The target was S-adenosylmethionine decarboxylase proenzyme.

Target sequence: MNALGRHVIAELYGCGFDVLNDVKRVEEIMVRSALEAGAEIREVAFHKFSPQGVSGVVVISESHLAIHTWPELGYAAVDVFTCGDTVDPWDATNYLAKEFGAKYMTAKETKRGVMVEEFAESQAVNL

Starting nanobody, numbered sequentially along the chain: ELQLVESGGGLVQAGGSLTVSCAASGRTFSIDSMGWSRQAPGKERELVAGISRDGSTKYADSVKGRFTISRDNAKNTLYLQMNSLKPEDTAMYYCAAKRRYPIDDYTTEVIMYWGQGTQVTVSG

The predicted pose of the binder on its target:
Amino acid sequence: MNALGRHVIAELYGCGFDVLNDVKRVEEIMVRSALEAGAEIREVAFHKFSPQGVSGVVVISESHLAIHTWPELGYAAVDVFTCGDTVDPWDATNYLAKEFGAKYMTAKETKRGVMVEEFAESQAVNL
Amino acid sequence: ELQLVESGGGLVQAGGSLTVSCAASGRTFSIDSMGWSRQAPGKERELVAGISRDGSTKYADSVKGRFTISRDNAKNTLYLQMNSLKPEDTAMYYCAAKRRYPIDDYTTEVIMYWGQGTQVTVSG
């Protein structure tokens, strides 16, 4: 059964404070990770929090990337959601881990939209 | 906790050879793949070589024919043989290990570990 998308949810540990707290740098890394994975950028939105931390999203033609950083903990929560067959979300995820200087990463890839065809047919029958 | 310890870095003359190694310590379990990356001052970290559990290898174009990656699964040790070294190979060399396993039909977990690095300096 084919899925509509691949969704990687990653925990980046042991990252550098300065890189995680620099909104311009976080945006640059996020955008480059998408480009390195072969994605086309549509929109970006990034916000710097006081006293520290960055949250942001990169909208690509086939879904998105998102991040929230805790520089004081050396931690970033990221997700990379891709649709179609041309963009490998692990390319972007691995780029992020390297550029943020993660010492450890745990991540899960979940296939998304696996049951769509089944439930679309079921709705027609049971409504 | 799995830890990766690189060793074997040092100073070598251009045209020379060097072997760096990476030992896994702390826990012993099956590692899906291992690899080497490097970072020169002022440059982005780049993949150098990778090796999968089944022995399949991958190399950056800049090192093909000069570098050989290998692993000893019994010792959980990764090696990088570097021949015909050039000044541009000067970098901090980082070991990485990946554990991948399916949780169910639609979910796969990955855990990545990185070492602290070993410095390789090529003079000449």
């Amino acid at each position: 059964m084919n899925a509509l998308g691949r969704h990687v949810i990653a925990e980046l540990y042991g990252c550098g404070f300065d890189v995680l707290n620099d909104v311009k740098r976080v945006e640059e890394i996020m955008v480059r990770s998408a480009l390195e994975a072969g994605a086309e950028i549509r929109e970006v939105a990034f916000h710097k929090f006081s006293p520290q931390g960055v949250s942001g999203v990169v909208v690509i033609s086939e879904s998105h990337l998102a991040i929230h950083t805790w520089p004081e903990l050396g931690y970033a929560a990221v997700d990379v959601f891709t649709c179609g067959d041309t963009v490998d979300p692990w390319d972007a995820t691995n780029y992020l881990a390297k550029e943020f200087g993660a010492k450890y990463m745990t991540a899960k890839e979940t296939k998304r939209g696996v049951m769509v065809e089944e439930f679309a047919e079921s709705q027609a029958v049971n409504l | 906790e799995l830890q990766l310890v690189e060793s074997g870095g040092g100073l070598v003359q251009a045209g020379g050879s060097l072997t760096v190694s990476c030992a896994a310590s702390g826990r012993t379990f099956s590692i899906d793949s291992m690899g080497w990356s490097r970072q020169a001052p002022g440059k982005e970290r780049e993949l150098v070589a990778g090796i999968s559990r089944d022995g399949s290898t991958k190399y950056a174009d800049s090192v093909k024919g000069r570098f050989t990656i290998s692993r000893d699964n019994a010792k959980n040790t990764l090696y990088l043989q570097m021949n015909s070294l050039k000044p541009e190979d000067t970098a901090m060399y980082y070991c990485a290990a990946k554990r991948r396993y399916p949780i169910d039909d639609y979910t796969t977990e990955v855990i990545m570990y990185w070492g602290q690095g070993t410095q390789v300096t090529v003079s000449g």

All structures and binding changes described here were predicted by computation, not observed in an experiment.

## Round 1

Tyr106→Gln, Thr107→His, Thr108→Met and Ile111→Glu, all in the binder's CDR3 loop, improved the modelled interface, making this design the incumbent. Gln106 kept the backbone pairing with target Lys111 and added a hydrogen bond to that residue's main chain. His107 rested against target Thr110, which threonine had only grazed, and the longer Met108 reached target Trp90. Glu111 still touched target Thr106, while binder Ile103 lost contact with target Lys108. The added contacts probably helped, though no single substitution can be credited.

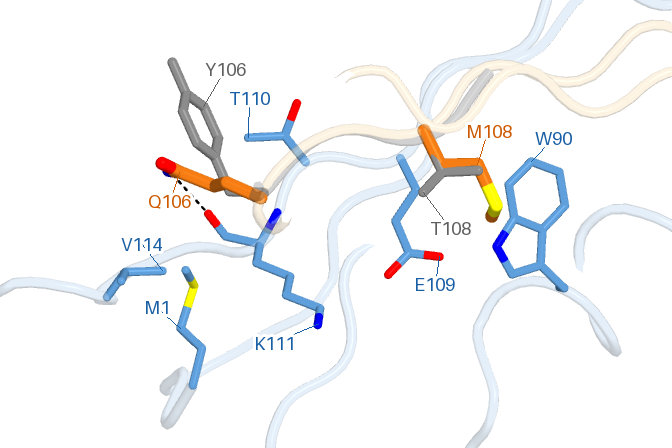
Tyr106→Gln and Thr108→Met, with old side chains gray, new ones orange, and target residues including Trp90, Glu109 and Lys111 blue. Throughout, dashed lines are the polar contacts of just the one model drawn; the text follows the consensus of the predictions, so the two can differ.

## Round 2

With His107→Thr, Met108→Val, Val110→Phe and Met112→Trp, the modelled interface deteriorated sharply, and no reliable pose emerged. In the incumbent, Val110 lay against target Trp90 and Met112 against target Met105, within a stretch hydrogen-bonded to a target strand. Large rings may have crowded that pairing.

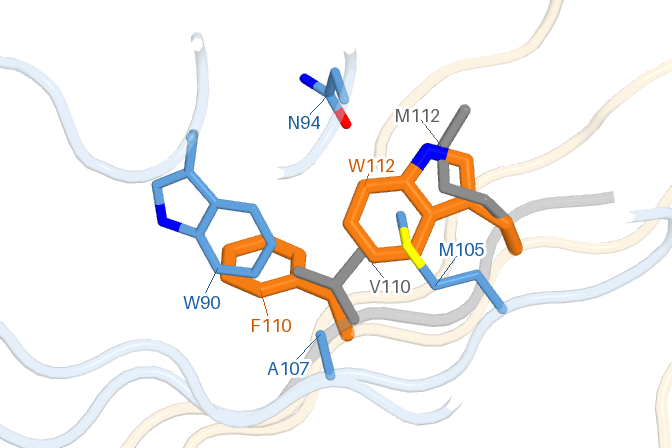
Val110→Phe and Met112→Trp with target Trp90, Asn94, Met105 and Ala107.

## Round 3

Asp105→Asn and Val110→Ile made the modelled interface deteriorate. Asp105 had packed against target Met1, whereas the neutral amide hardly reached it. Ile110 preserved both the contact with target Trp90 and the backbone bond to target Ala107. The looser contact at binder position 105 was a plausible cause, but isoleucine's extra bulk could also have mattered.

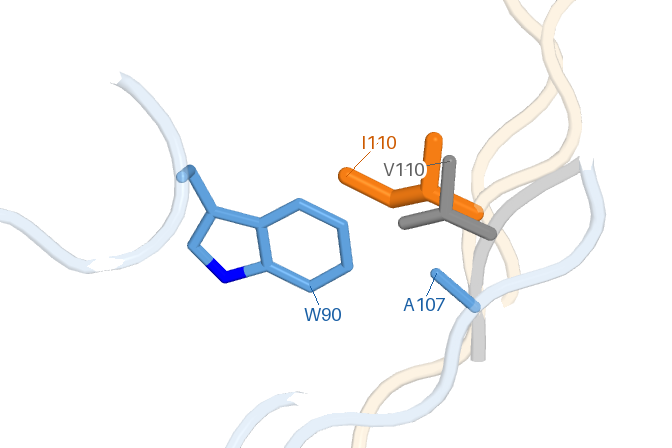
Val110→Ile beside target Trp90 and Ala107.

## Round 4

After Arg99→Ile and Tyr113→Ala, the modelled interface improved, and both were carried forward. Binder position 99 had no lasting target contact before or after. Tyr113 had leaned on target Tyr104, which alanine only brushed. Lost packing does not explain a gain, though removing the ring may have made room for binder Glu111, which hydrogen-bonded to target Tyr104 in the new incumbent.

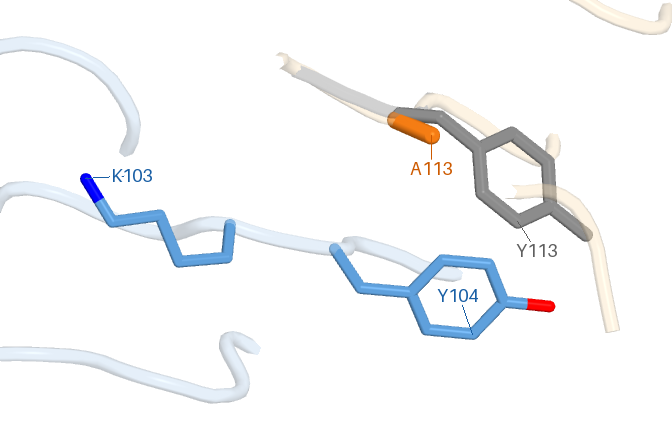
Tyr113→Ala beside target Lys103 and Tyr104.

## Round 5

His107→Tyr, Met108→Tyr, Val110→Phe and Ala113→Asp brought a large deterioration of the modelled interface. The binder could not be placed with confidence, leaving its new contacts unknown. Met108 and Val110 had shared target Trp90, and perhaps two rigid aromatics could not fit around its indole ring.

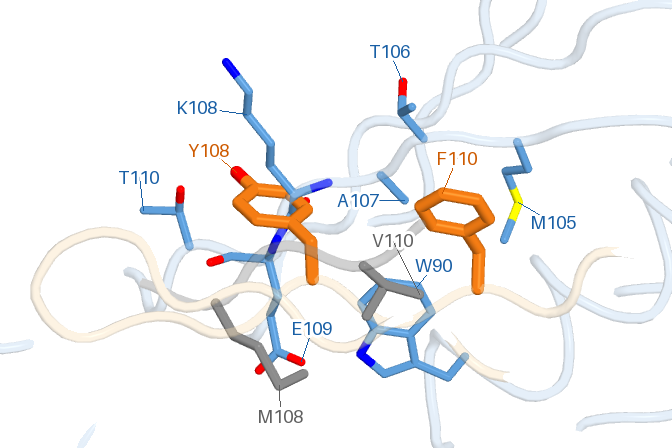
Met108→Tyr and Val110→Phe, laid onto the earlier design's pose, near target Trp90, Ala107 and Glu109.

## Round 6

The substitutions were Asp104→Gly, His107→Thr, Val110→Phe and Met112→Phe, and the modelled interface deteriorated severely. No dependable pose was found. Binder Asp104 had no stable contact to lose, so suspicion fell more on removing histidine from target Thr110 and placing rings by target Trp90 and Met105, although glycine could also have loosened the loop.

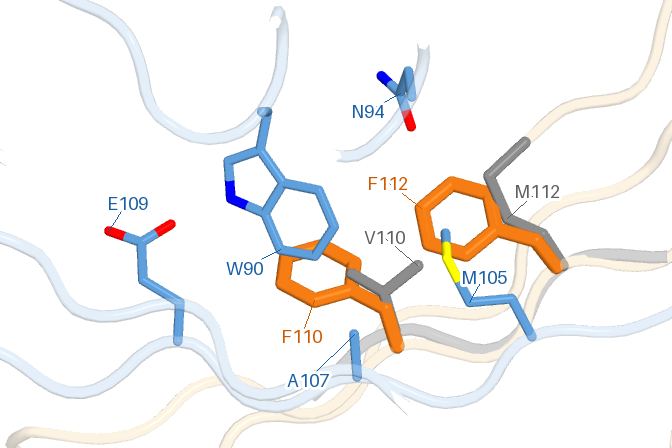
Val110→Phe and Met112→Phe near target Trp90, Asn94 and Met105.

## Round 7

Under Gln106→Pro, Met108→Glu, Glu109→Asp and Met112→Asn, the modelled interface deteriorated greatly, and the pose became uncertain. Proline lacks an amide hydrogen and might have disrupted the backbone pairing that Gln106 made with target Lys111. Both binder methionines also gave way to polar groups, probably poor partners for target Trp90 and Met105.

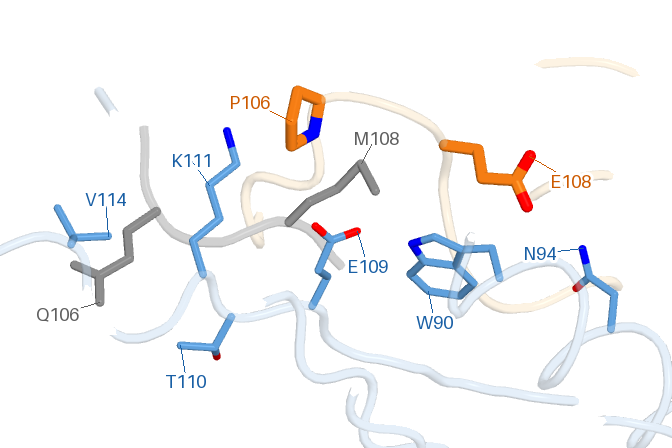
Gln106→Pro and Met108→Glu, laid onto the earlier design's pose, near target Trp90, Glu109 and Lys111.

## Round 8

Met108→Glu, Glu109→Ile, Glu111→Phe and Met112→Leu caused a steep deterioration in the modelled interface. Without a trustworthy pose, only the old contacts offered clues. Phenylalanine could not reproduce the hydrogen bond from Glu111 to target Tyr104, and a charge replaced the hydrophobic side chain that had covered target Trp90.

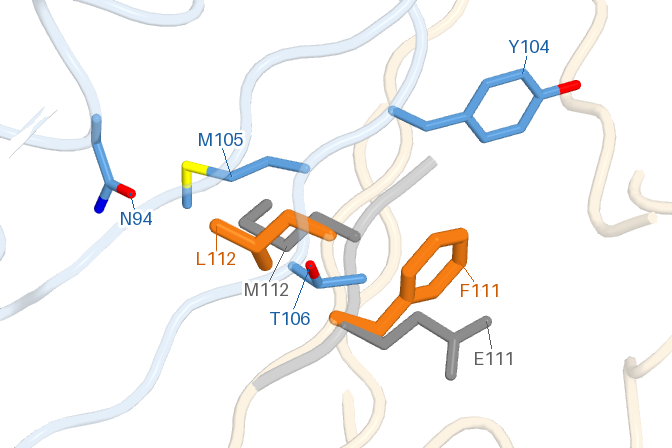
Met112→Leu and Glu111→Phe near target Tyr104, Met105 and Thr106.

## Round 9

Lys98→Glu, Tyr101→Arg, Pro102→Lys and Met112→Lys improved the modelled interface and became part of the incumbent. The first three positions made no persistent target contact in either form. Lys112 retained methionine's backbone bond and packing with target Met105, presumably because lysine also has a long, unbranched hydrocarbon stem. The contacts at these positions left the gain unexplained.

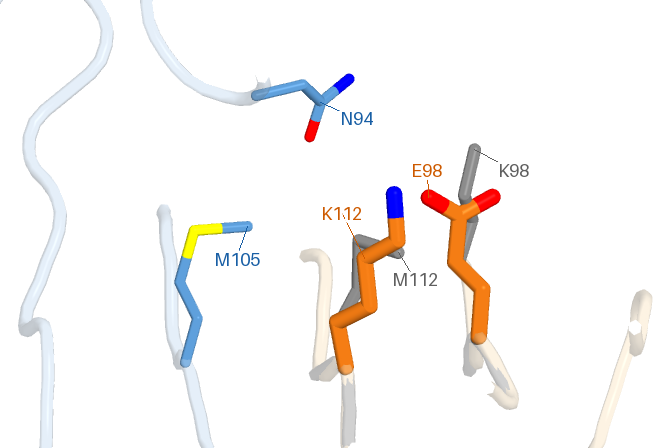
Met112→Lys and Lys98→Glu, shown with target Asn94 and Met105.

## Round 10

Pairing Asp105→His with Ala113→Val made the modelled interface deteriorate substantially. His105 still touched target Met1, and Val113 sat against target Tyr104, as alanine by then did too. The contact partners therefore gave no explanation. Loss of the negative charge and a branched side chain crowding the tyrosine were both possibilities.

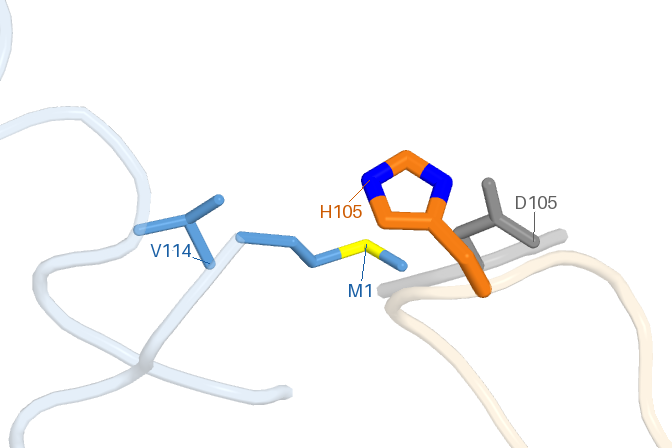
Asp105→His with target Met1 and Val114.

## Round 11

Gln106→Asp, Met108→Glu, Val110→Tyr and Lys112→Leu went in together, and the modelled interface deteriorated heavily. Glu108 lost the packing on target Trp90 and sat near target Glu109, where like charges probably repelled. Asp106 lacked glutamine's extra hydrogen bond to target Lys111, while Leu112 kept lysine's contacts. Tyr110 extended to target Met105 as binder Trp114 lost touch with it, suggesting competition for space. Binder Asp105 also left target Met1.

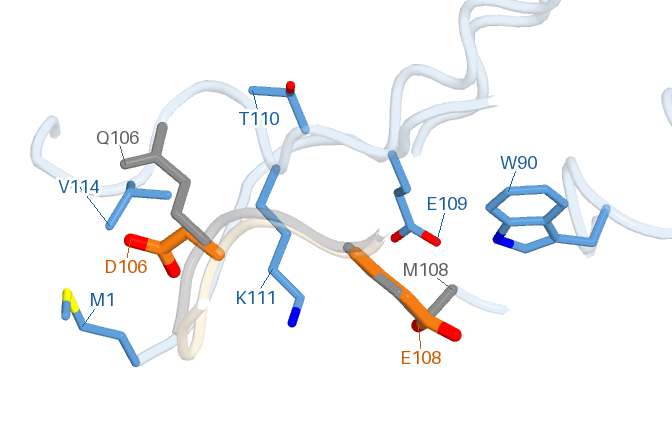
Gln106→Asp and Met108→Glu near target Trp90, Glu109 and Lys111.

## Round 12

His107→Arg, Met108→Asn, Glu111→Ile and Lys112→Leu led to a major deterioration of the modelled interface. Arg107 and Leu112 kept their predecessors' partners. Asn108 held its backbone bond but no longer packed against target Trp90 or Glu109, and Ile111 touched target Tyr104 without hydrogen-bonding to it. Binder Gln106 also loosened from target Lys111, and binder Trp114 from target Met105. These losses apparently outweighed a restored contact between binder Ile103 and target Lys108.

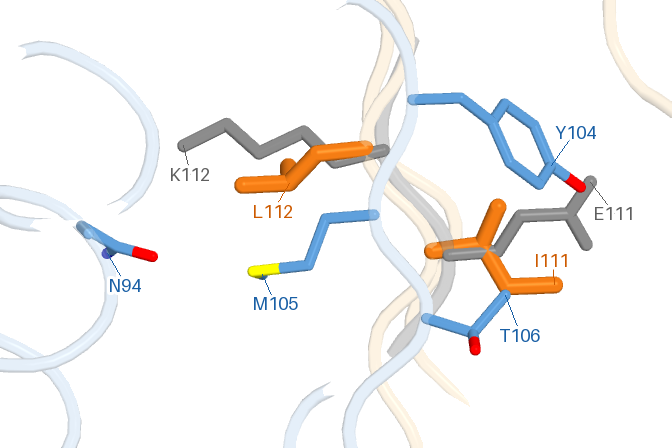
Lys112→Leu and Glu111→Ile near target Tyr104, Met105 and Thr106.

## Round 13

Following Gln106→Leu, His107→Lys, Val110→Leu and Glu111→Phe, the modelled interface deteriorated drastically, with no credible pose. The side chains of Leu106 and Phe111 could not form the incumbent's hydrogen bonds to target Lys111 and Tyr104, and Leu110 may have fitted less neatly than valine against target Trp90.

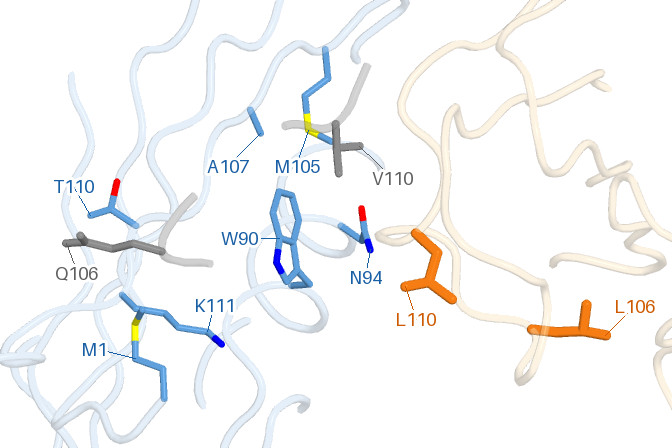
Gln106→Leu and Val110→Leu, laid onto the earlier design's pose, near target Trp90, Ala107 and Lys111.

## Round 14

Gln106→Tyr, His107→Thr, Met108→Thr and Ala113→Tyr restored four starting residues, and the modelled interface deteriorated sharply. The backbone pairing at binder positions 106 and 108 survived, but the extra bond to target Lys111 disappeared, as did the packing of position 107 on target Thr110 and of position 108 on target Trp90. Tyr113 contacted target Tyr104 while binder Glu111 stopped packing there, consistent with the two competing for that ring.

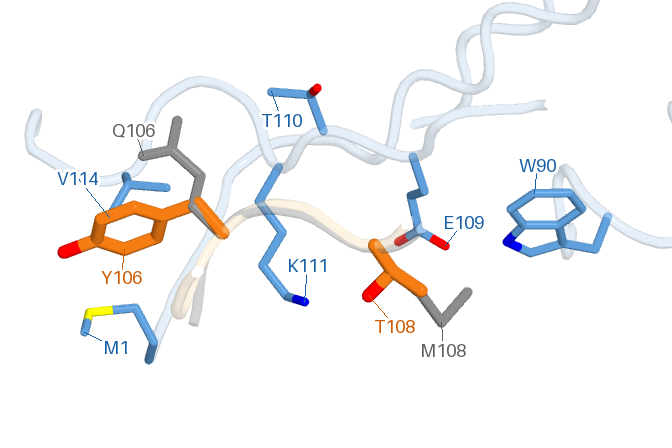
Gln106→Tyr and Met108→Thr near target Met1, Trp90, Glu109 and Lys111.

## Round 15

With Phe29→Ser in CDR1, plus Gln106→Asp, Glu111→Ala and Lys112→Met, the modelled interface deteriorated. Binder position 29 had no regular target contact either way, and Met112 matched lysine's contacts. The likelier costs were the hydrogen bonds that Asp106 and Ala111 gave up to target Lys111 and Tyr104, respectively. Binder Asp105 gained a backbone hydrogen bond to target Lys111 but left target Met1.

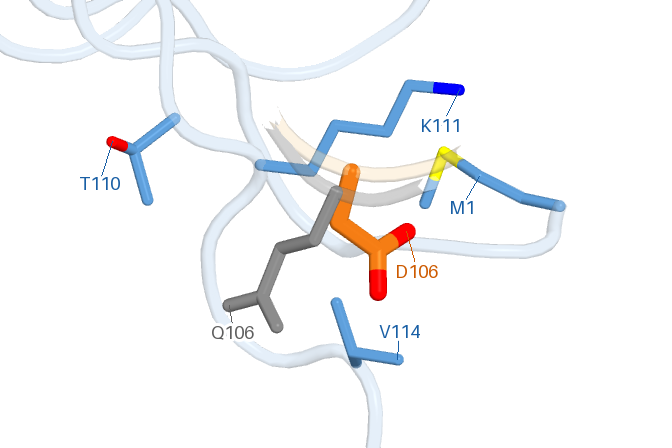
Gln106→Asp with target Met1, Thr110, Lys111 and Val114.

## Round 16

His107→Lys, Glu109→Tyr, Val110→Trp and Lys112→Met made the modelled interface deteriorate greatly, and the binder adopted a different pose. The backbone partner of binder position 110 moved from target Ala107 to Met105, and that of position 112 from target Met105 to Lys103, a slip of two residues. Trp110 now lay among target Ala97, Lys98, Ala102 and Met105, largely the site binder Trp114 had used. A second tryptophan may thus have encouraged the shifted register.

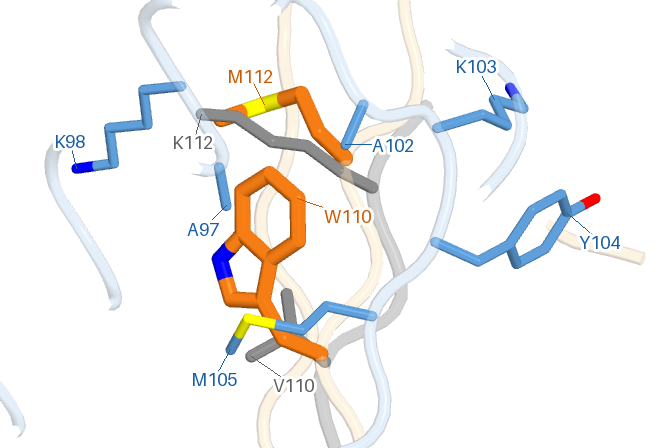
Val110→Trp and Lys112→Met, with the old binder laid onto the new pose, near target Ala97, Ala102, Lys103 and Met105.

## The resulting design

The best design was the incumbent from round 9, combining the substitutions of rounds 1, 4 and 9. Its modelled interface was greatly improved over the start, though predicted with only moderate confidence.

Final sequence: ELQLVESGGGLVQAGGSLTVSCAASGRTFSIDSMGWSRQAPGKERELVAGISRDGSTKYADSVKGRFTISRDNAKNTLYLQMNSLKPEDTAMYYCAAEIRRKIDDQHMEVEKAWGQGTQVTVSG

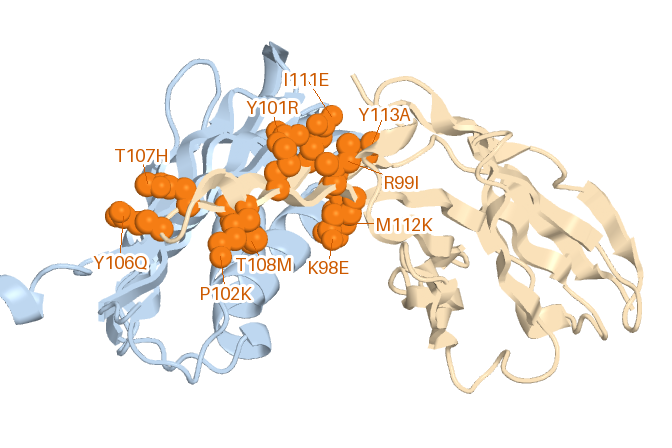
The whole final complex, with the target pale blue, the binder pale orange, and side chains that differ from the start as orange spheres.

The predictions favored a CDR3 running antiparallel to a target strand, with binder positions 106, 108, 110 and 112 and framework Trp114 bonded backbone to backbone with target Lys111, Glu109, Ala107, Met105 and Lys103. Binder Trp114 also covered the patch around target Ala97, and binder Glu44 formed a salt bridge with target Arg32, but neither was varied.

On the side facing target Trp90 and Met105, the preferred binder residues were a flexible, hydrophobic Met108, a compact Val110 and a long, unbranched lysine or methionine at 112. Elsewhere, the predictions favored Gln106 and Glu111 for their hydrogen bonds, His107 against target Thr110, Asp105 beside target Met1, and a small Ala113 next to target Tyr104.

They disfavored anything larger than valine at binder position 110, acidic or short side chains at 108, rings at 112, added bulk at 113, and loss of the side-chain hydrogen bonds at 106 and 111. Because every round changed several residues, these preferences were inferred from combinations, with the most repeated support for keeping Met108 and Val110.